Antibody mutations against the sulfur carrier protein ThiS

Target, sulfur carrier protein ThiS from Acidobacteriota: MPLTLVLNGQPRTFDTLSQPVSLDLVVVELGLKGDRVAVEHNGVIVPRSAWAQTSVTADDRLEVVHFVGGGSQS

Starting antibody Fv, numbered sequentially along each chain: VH: QVQLVQSGAEVKKPGASVKVSCKASGYTFTSYFIEWVRQAPRQGLEWMGEIDAEDGETRLNQKFKDRVTMTRDTSTSTVYMELSSLRSEDTAVYYCARGGYGILFAYWGQGTLVTVSS VL: DIVMTQTPLSLSVTPGQPASISCRSSQSLLDSLDVNLLYWYLHKPGQPPQLLIYEASNRVSGVPDRFSGSGSGTDFTLKISRVEAEDVGVYYCMQGLEYPDTFGGGTKVEIK

Predicted starting complex, target first:
């Protein structure tokens, strides 16, 4: 069953991902440079070191933005 | 103050290796990537790769993959870039910058001139 | 690799006059978040590169408002509304969409 979630306020369907899936794999599927983005999952900022342990399921909300500079790794 | 201080200029012969250091201060070293960019004389900027100071993982420009090694020493807050099998076209100024963020952010080392001549 | 092409290679500008620099990419720089991952740097003599514009059109804090970026997709422009002596150097565009990050060939700006 394809994963559908709310990305930056819009529905996004991932045909290649099956829930549950880790947040790091969602970032890879989006084609994003993981060291260059910040992610908020269901209202909680998730540091990159925790992405692999963060489970994403249907109808979850992600906010993903690019860093301008000086981002945190943890 | 955030500061990146690089090792001094080097003169090398073709076939040798060079190891450039980049010592960081004024911030939490393990919280940031360090980027490496070079500029050959009268040429543009070229991204060489990056290293995560926390775990030492690297992402390297495929052009240099088998010739470049990046390492770090968290006890001295220092990153190293080693380029092997040097050719005359490797003559350049080599910069470290704080980043994934360093290309997007203003903290750069002073540059290290590496000259490769026979 | 994404190829970045800058024009012109050099500009000689009378102080106070405008300058315009073009950057074209071999593929669209618009990412999956609808952001153009295009960056403008100034490399002044004797200094490391300095970021001026990020994501095509956003000016870095502290960069004078005479610098502006525009464009989308594959065509981008940096404009300097009134060139000053301190603006001398080589301007580079860079794409951040794919690894490796790649730079344009540079545009040298001089005062005549």
């Amino acid at each position: 069953m394809p994963l559908t979630l709310v990305l930056n306020g819009q529905p996004r369907t991932f045909d290649t991902l099956s829930q549950p899936v880790s947040l790091d794999l969602v970032v890879v599927e989006l084609g994003l440079k993981g060291d260059r983005v910040a992610v908020e999952h269901n209202g909680v900022i998730v540091p990159r070191s925790a992405w692999a342990q963060t489970s994403v399921t249907a109808d979850d909300r992600l906010e993903v933005v690019h860093f301008v500079g000086g981002g945190s790794q943890s | 103050q955030v500061q990146l201080v690089q090792s001094g200029a080097e003169v090398k012969k073709p076939g040798a290796s060079v190891k450039v250091s980049c010592k960081a201060s004024g911030y939490t070293f393990t919280s940031y990537f360090i980027e490496w960019v070079r500029q050959a004389p009268r040429q543009g900027l070229e991204w060489m790769g990056e290293i995560d100071a926390e775990d030492g993982e690297t992402r390297l420009n495929q052009k240099f993959k088998d010739r470049v090694t990046m390492t770090r020493d968290t006890s001295t807050s220092t990153v190293y870039m080693e380029l092997s099998s040097l050719r005359s076209e490797d003559t350049a100024v080599y910069y470290c910058a704080r980043g994934g963020y360093g290309i997007l952010f203003a903290y750069w080392g002073q540059g290290t001139l590496v000259t490769v001549s026979s | 690799d994404i190829v970045m092409t800058q024009t012109p290679l050099s500009l000689s500008v009378t102080p106070g006059q405008p300058a315009s620099i073009s950057c074209r990419s071999s593929q669209s720089l618009l990412d999956s978040l609808d952001v153009n991952l295009l960056y403008w740097y100034l490399h002044k003599p004797g200094q490391p590169p300095q970021l001026l514009i990020y994501e095509a059109s956003n000016r870095v804090s502290g960069v004078p408002d005479r610098f502006s970026g525009s464009g989308s997709g594959t065509d981008f422009t940096l404009k300097i509304s009134r060139v000053e002596a301190e603006d001398v150097g080589v301007y580079y565009c860079m794409q951040g969409l794919e690894y490796p990050d790649t730079f344009g060939g540079g545009t040298k700006v001089e005062i005549k």

The structures and binding effects described here are inferred by computation, not observed in experiments.

1. Q: What does light D101K, in CDR-L3, do? A: Predicted binding is weaker. The aspartate forms salt bridges with target K33 and R36, and with lysine the complex cannot be modelled confidently. The reversal probably replaces attraction to this basic patch with repulsion. The starting design remains the parent sequence.

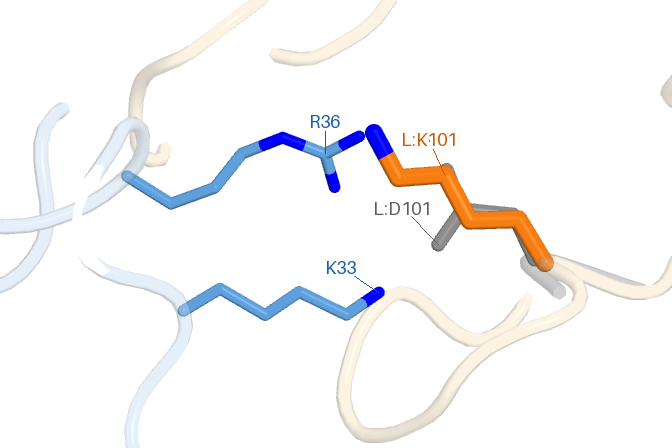
Light D101K is overlaid on the parent's pose, with the old side chain in gray, the new one in orange and target K33 and R36 in blue. Each close-up shows one of several predicted models, with close polar atoms joined by dashes; the discussion ignores those that don't recur across predictions.

2. Q: How does light G96Y, in the same loop, fare? A: This candidate is predicted to bind more weakly and is dropped. The glycine backbone hydrogen bonds to target K33, while the tyrosine version has no reliable placement. A large ring may not fit where the loop comes so close to the target.

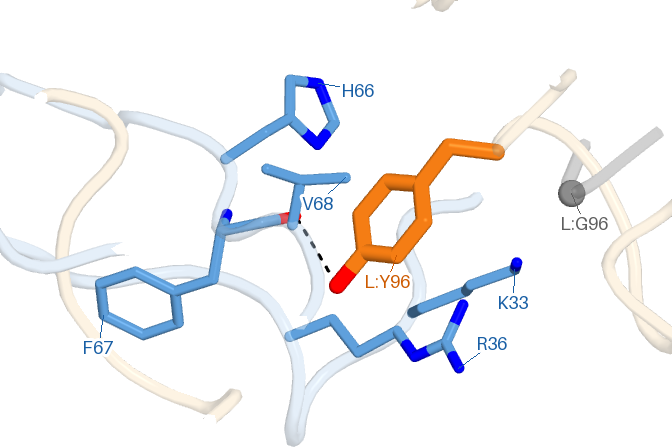
Light G96Y is shown with target K33, R36, H66, F67 and V68.

3. Q: What happens with light D31I, in CDR-L1? A: Predicted binding weakens, so the parent sequence stands. The aspartate hydrogen bonds to target H66, which an isoleucine side chain cannot do. Losing that bond is a plausible cause, although the candidate's binding geometry is uncertain.

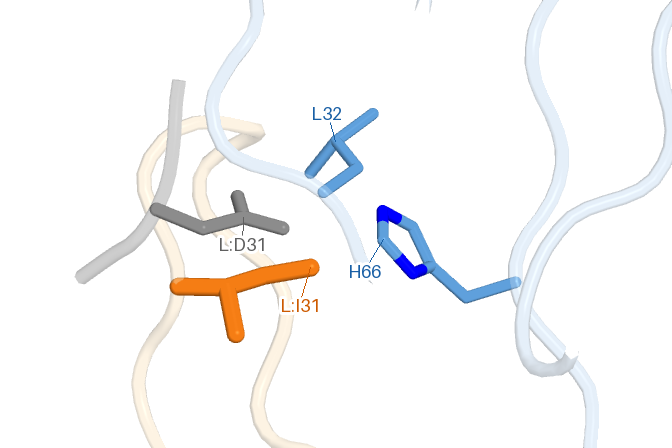
Light D31I appears beside target L32 and H66.

4. Q: What is the effect of light L33F, also in CDR-L1? A: The prediction is weaker binding, and leucine stays. It nestles against target L7, L32 and V64, a hydrophobic patch. Phenylalanine is also nonpolar but yields no dependable model of the complex, suggesting that its larger, flat ring is a poor match for this surface.

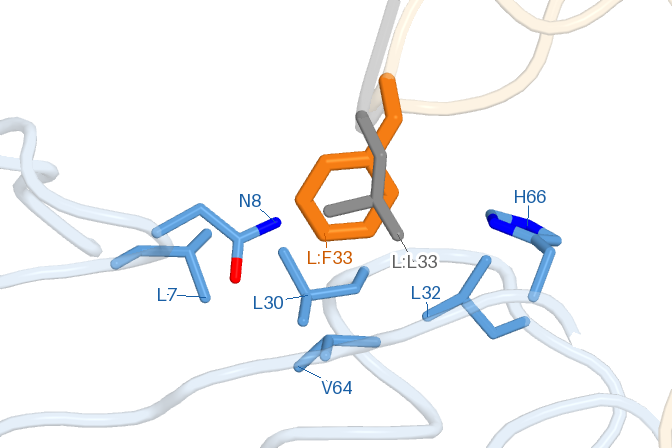
Light L33F is drawn among target L7, N8, L30, L32, V64 and H66.

5. Q: How does light D31N compare with the parent sequence? A: Its predicted binding is weaker, and it is set aside. Asparagine resembles aspartate in size and can form hydrogen bonds, but the model is too uncertain to show whether the bond to target H66 survives. Together with light D31I, this suggests that the charged carboxylate itself matters.

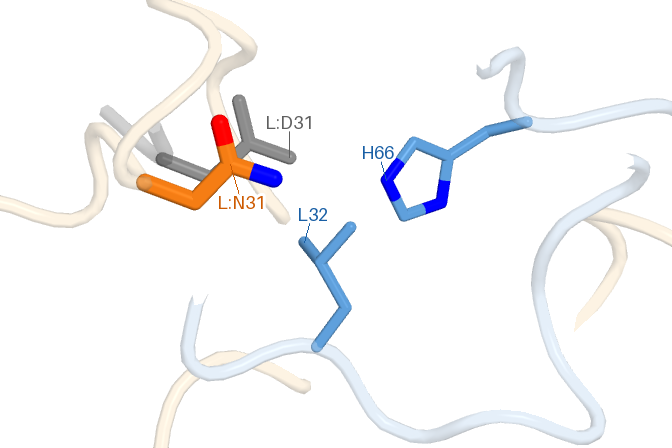
Light D31N is shown with target L32 and H66.

6. Q: What comes of heavy L104G, in CDR-H3? A: Binding is predicted to be weaker, leaving the parent sequence unchanged. The leucine only grazes target V68, yet with glycine the antibody cannot be placed with confidence. So slight a contact hardly explains the result; glycine may instead leave the loop too flexible or poorly supported.

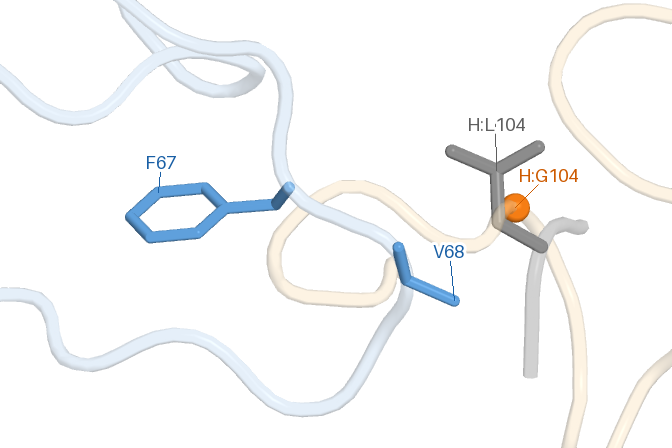
Heavy L104G is overlaid on the parent's pose, with target F67 and V68.

7. Q: What does light Y99W, in CDR-L3, do? A: Predicted binding is stronger, and this candidate becomes the parent sequence. The tyrosine rests against target K33 and hydrogen bonds to target D35. Tryptophan gives up that bond and lies against both target K33 and R36. Its broader ring probably suits these long, positively charged side chains, perhaps through cation–π attraction.

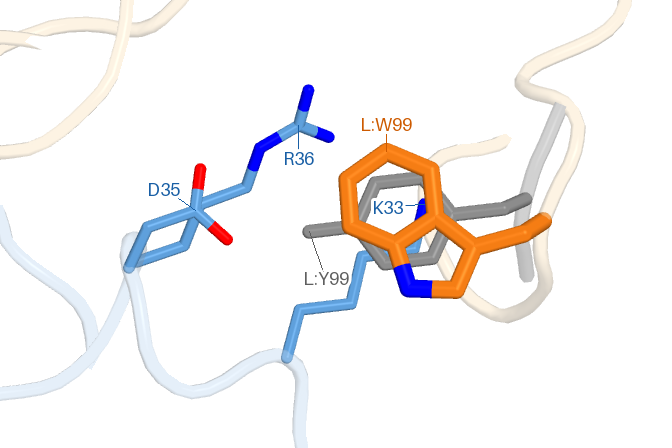
Light Y99W appears with target K33, D35 and R36.

8. Q: How does light Y54M, a framework mutation, fare? A: Predicted binding is about the same, so tyrosine is retained. Both side chains lie against target V68. A flexible nonpolar chain seems to serve this contact about as well as an aromatic ring.

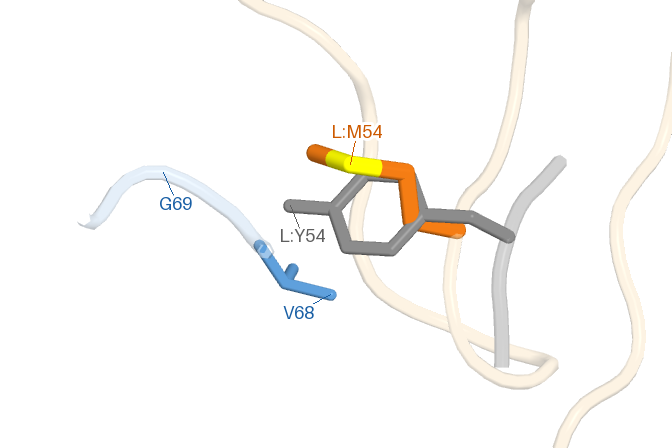
Light Y54M is drawn beside target V68 and G69.

9. Q: What happens with light W99F, in CDR-L3? A: Weaker binding is predicted, and tryptophan stays. Phenylalanine still touches target K33 and R36, but neighbouring light E98 loses its backbone hydrogen bond to target K33. The larger tryptophan may cover these residues and position the loop better than the single ring of either phenylalanine or tyrosine.

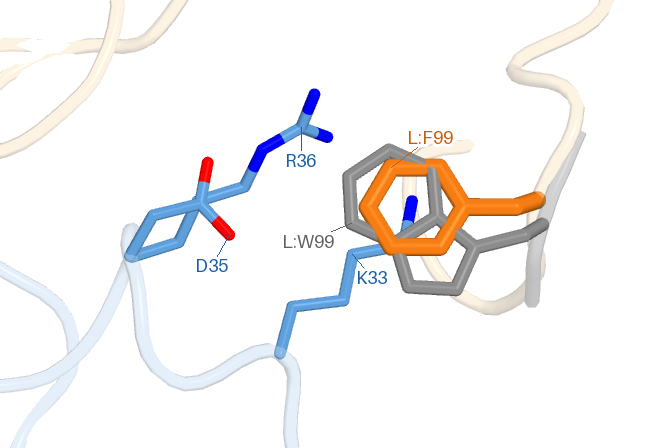
Light W99F is shown with target K33, D35 and R36.

10. Q: What is the effect of light L37H, in CDR-L1? A: The candidate has weaker predicted binding and is not kept. Histidine sits against target H66 just as leucine does, and light W99 even gains a contact with target D35, so the contacts do not explain the loss. A nonpolar side chain may simply suit this spot better.

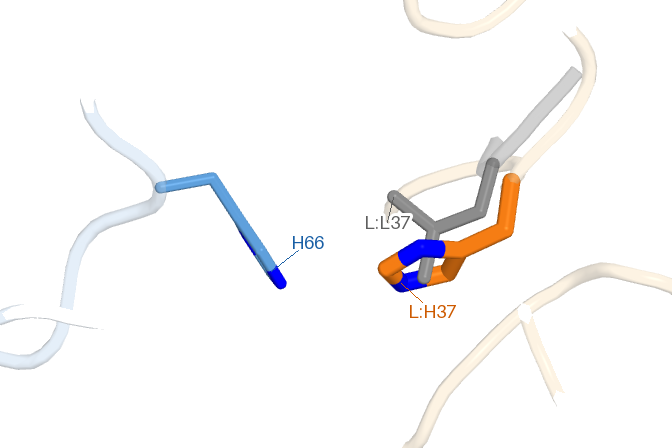
Light L37H appears next to target H66.

11. Q: What comes of heavy G102A, in CDR-H3? A: Predicted binding is essentially unchanged, and the parent sequence keeps glycine. Either residue only brushes target F67. Adjacent heavy I103 gains contacts with target G70 and G71, but these bring no evident net benefit.

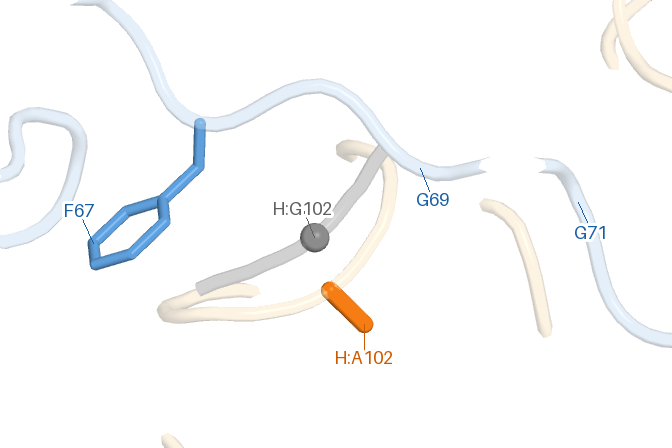
Heavy G102A is drawn with target F67, G69 and G71.

12. Q: How does heavy I103A, at the next position, fare? A: It is predicted to bind more strongly, making light Y99W + heavy I103A the parent sequence. The isoleucine has no consistent contact with the target, and alanine only skims target V68. That is too little to explain the gain, though removing bulk may let the loop settle more easily.

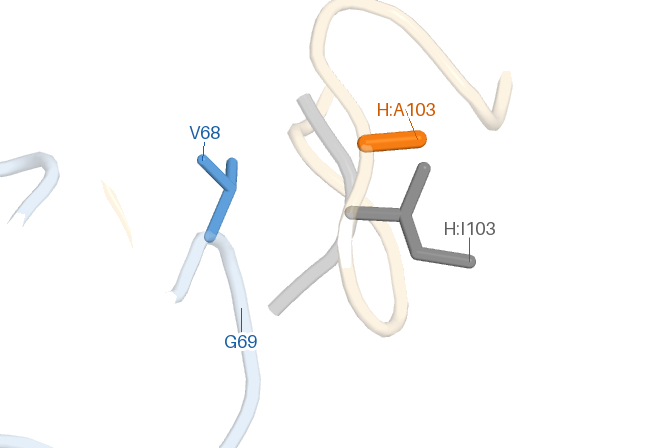
Heavy I103A is shown near target V68 and G69.

13. Q: What does heavy Y32T, in CDR-H1, do? A: Predicted binding stays roughly level, and the mutation is not carried forward. The tyrosine makes a glancing contact with target G71, while threonine makes no lasting one. Elsewhere, light W99 picks up a contact with target D35. In this parent sequence, the tyrosine ring appears to contribute little.

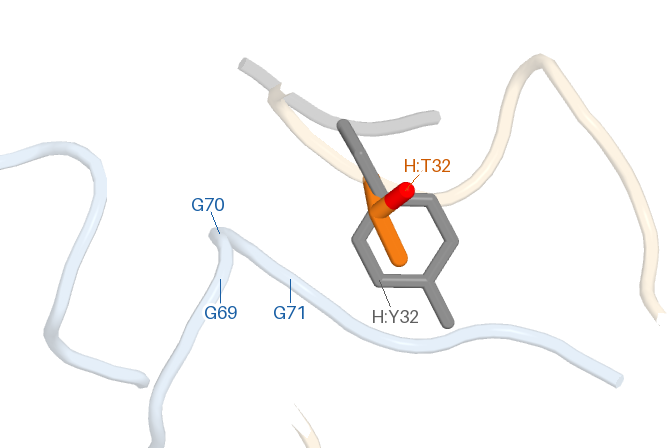
Heavy Y32T appears with target G69, G70 and G71.

14. Q: What happens with light D101T, in CDR-L3? A: Predicted binding is much weaker, so aspartate stays. Neutral threonine cannot replace the salt bridges to target K33 and R36, and no trustworthy arrangement of the complex emerges. Since both lysine and threonine fare poorly, the position seems to need a negative charge.

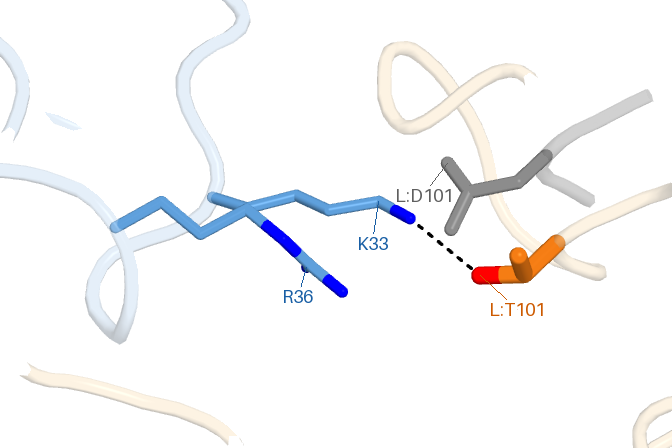
Light D101T is drawn beside target K33 and R36.

15. Q: What is the effect of heavy L104W, in CDR-H3? A: The prediction is weaker binding, and the parent sequence stands. In this parent, the leucine rests against target R36, whereas tryptophan meets target V68 and G69 instead. The bulky ring may not fit beside the arginine, and its new contacts apparently do not compensate.

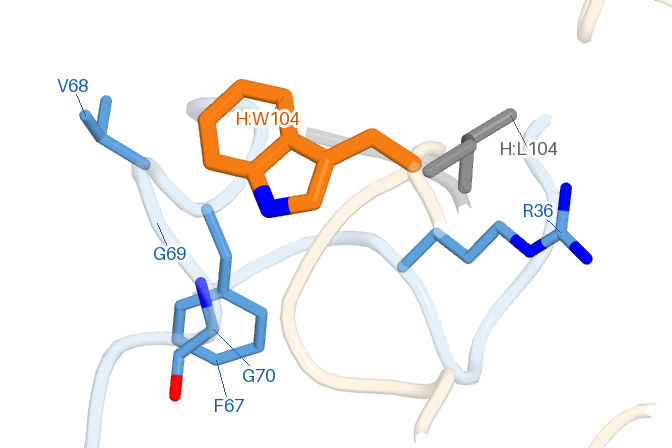
Heavy L104W is shown with target R36, F67, V68, G69 and G70.

16. Q: How does heavy L104P, at the same position, fare? A: Predicted binding is stronger, and the mutation is kept. Proline preserves leucine's contact with target R36, while the antibody shifts its position on the target. Its compact ring restricts the backbone and may hold the loop in a favorable shape, which would fit the poorer results with flexible glycine and bulky tryptophan.

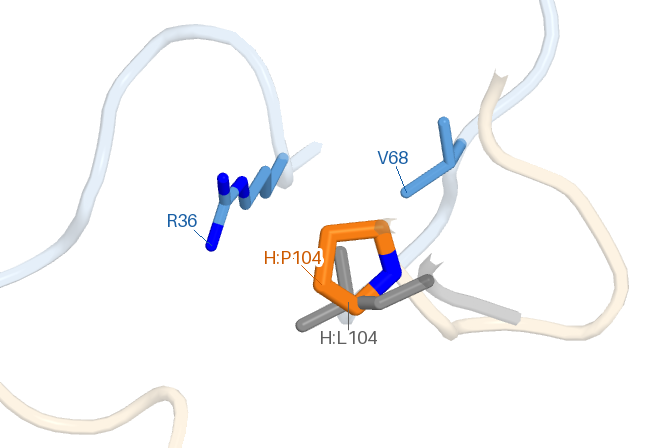
Heavy L104P appears with target R36 and V68.

The best design overall is light Y99W + heavy I103A + heavy L104P. Its predicted binding is much stronger than that of the starting design, and its interface is modelled with confidence.

Final sequence: VH: QVQLVQSGAEVKKPGASVKVSCKASGYTFTSYFIEWVRQAPRQGLEWMGEIDAEDGETRLNQKFKDRVTMTRDTSTSTVYMELSSLRSEDTAVYYCARGGYGAPFAYWGQGTLVTVSS VL: DIVMTQTPLSLSVTPGQPASISCRSSQSLLDSLDVNLLYWYLHKPGQPPQLLIYEASNRVSGVPDRFSGSGSGTDFTLKISRVEAEDVGVYYCMQGLEWPDTFGGGTKVEIK

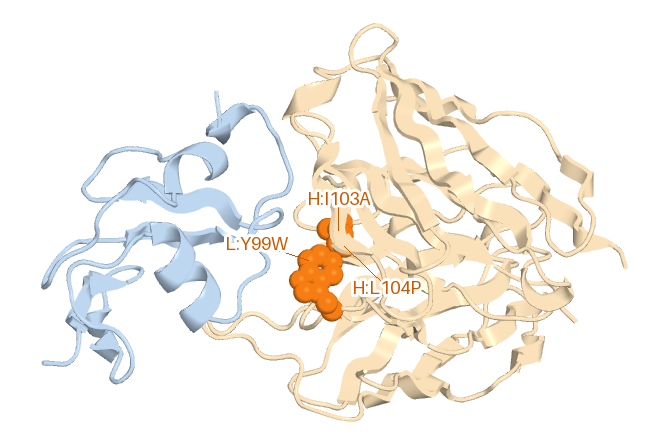
The whole final complex shows the target in pale blue and the antibody in pale orange, with side chains that differ from the start as orange spheres.

The predictions favor a binder that surrounds target K33 and R36 with negative charge and a broad aromatic ring. Light D101 forms salt bridges to both, light W99 lies against them, and the backbones of light G96 and E98 hydrogen bond to target K33. Heavy E35 and E50 also pair with target R36, despite sitting near the like-charged target D35. Nearby, heavy D52 pairs with target R48, and heavy F33 rests on target D35 and R48. No candidate changes these heavy-chain residues, so their value is inferred from the structure alone.

Around target H66 and the hydrophobic patch of target L7, L32 and V64, the predictions favor the original CDR-L1: aspartate at light 31 for its hydrogen bond, and leucine at light 33 and 37 for nonpolar contact. Light S32 adds hydrogen bonds to target R12 and L30, and light V35 also touches target H66. In CDR-H3, the preference is for a small alanine at heavy 103 and a rigid proline at heavy 104. Light 54, heavy 102 and heavy 32 tolerate the mutations tried, although heavy Y32 lies along target V68, G69 and G70 in the final complex and may matter more there.

The predictions argue against removing the negative charge at light 31 or 101, putting large rings at light 33 or 96, shrinking the ring at light 99, introducing histidine at light 37, and using glycine or tryptophan at heavy 104.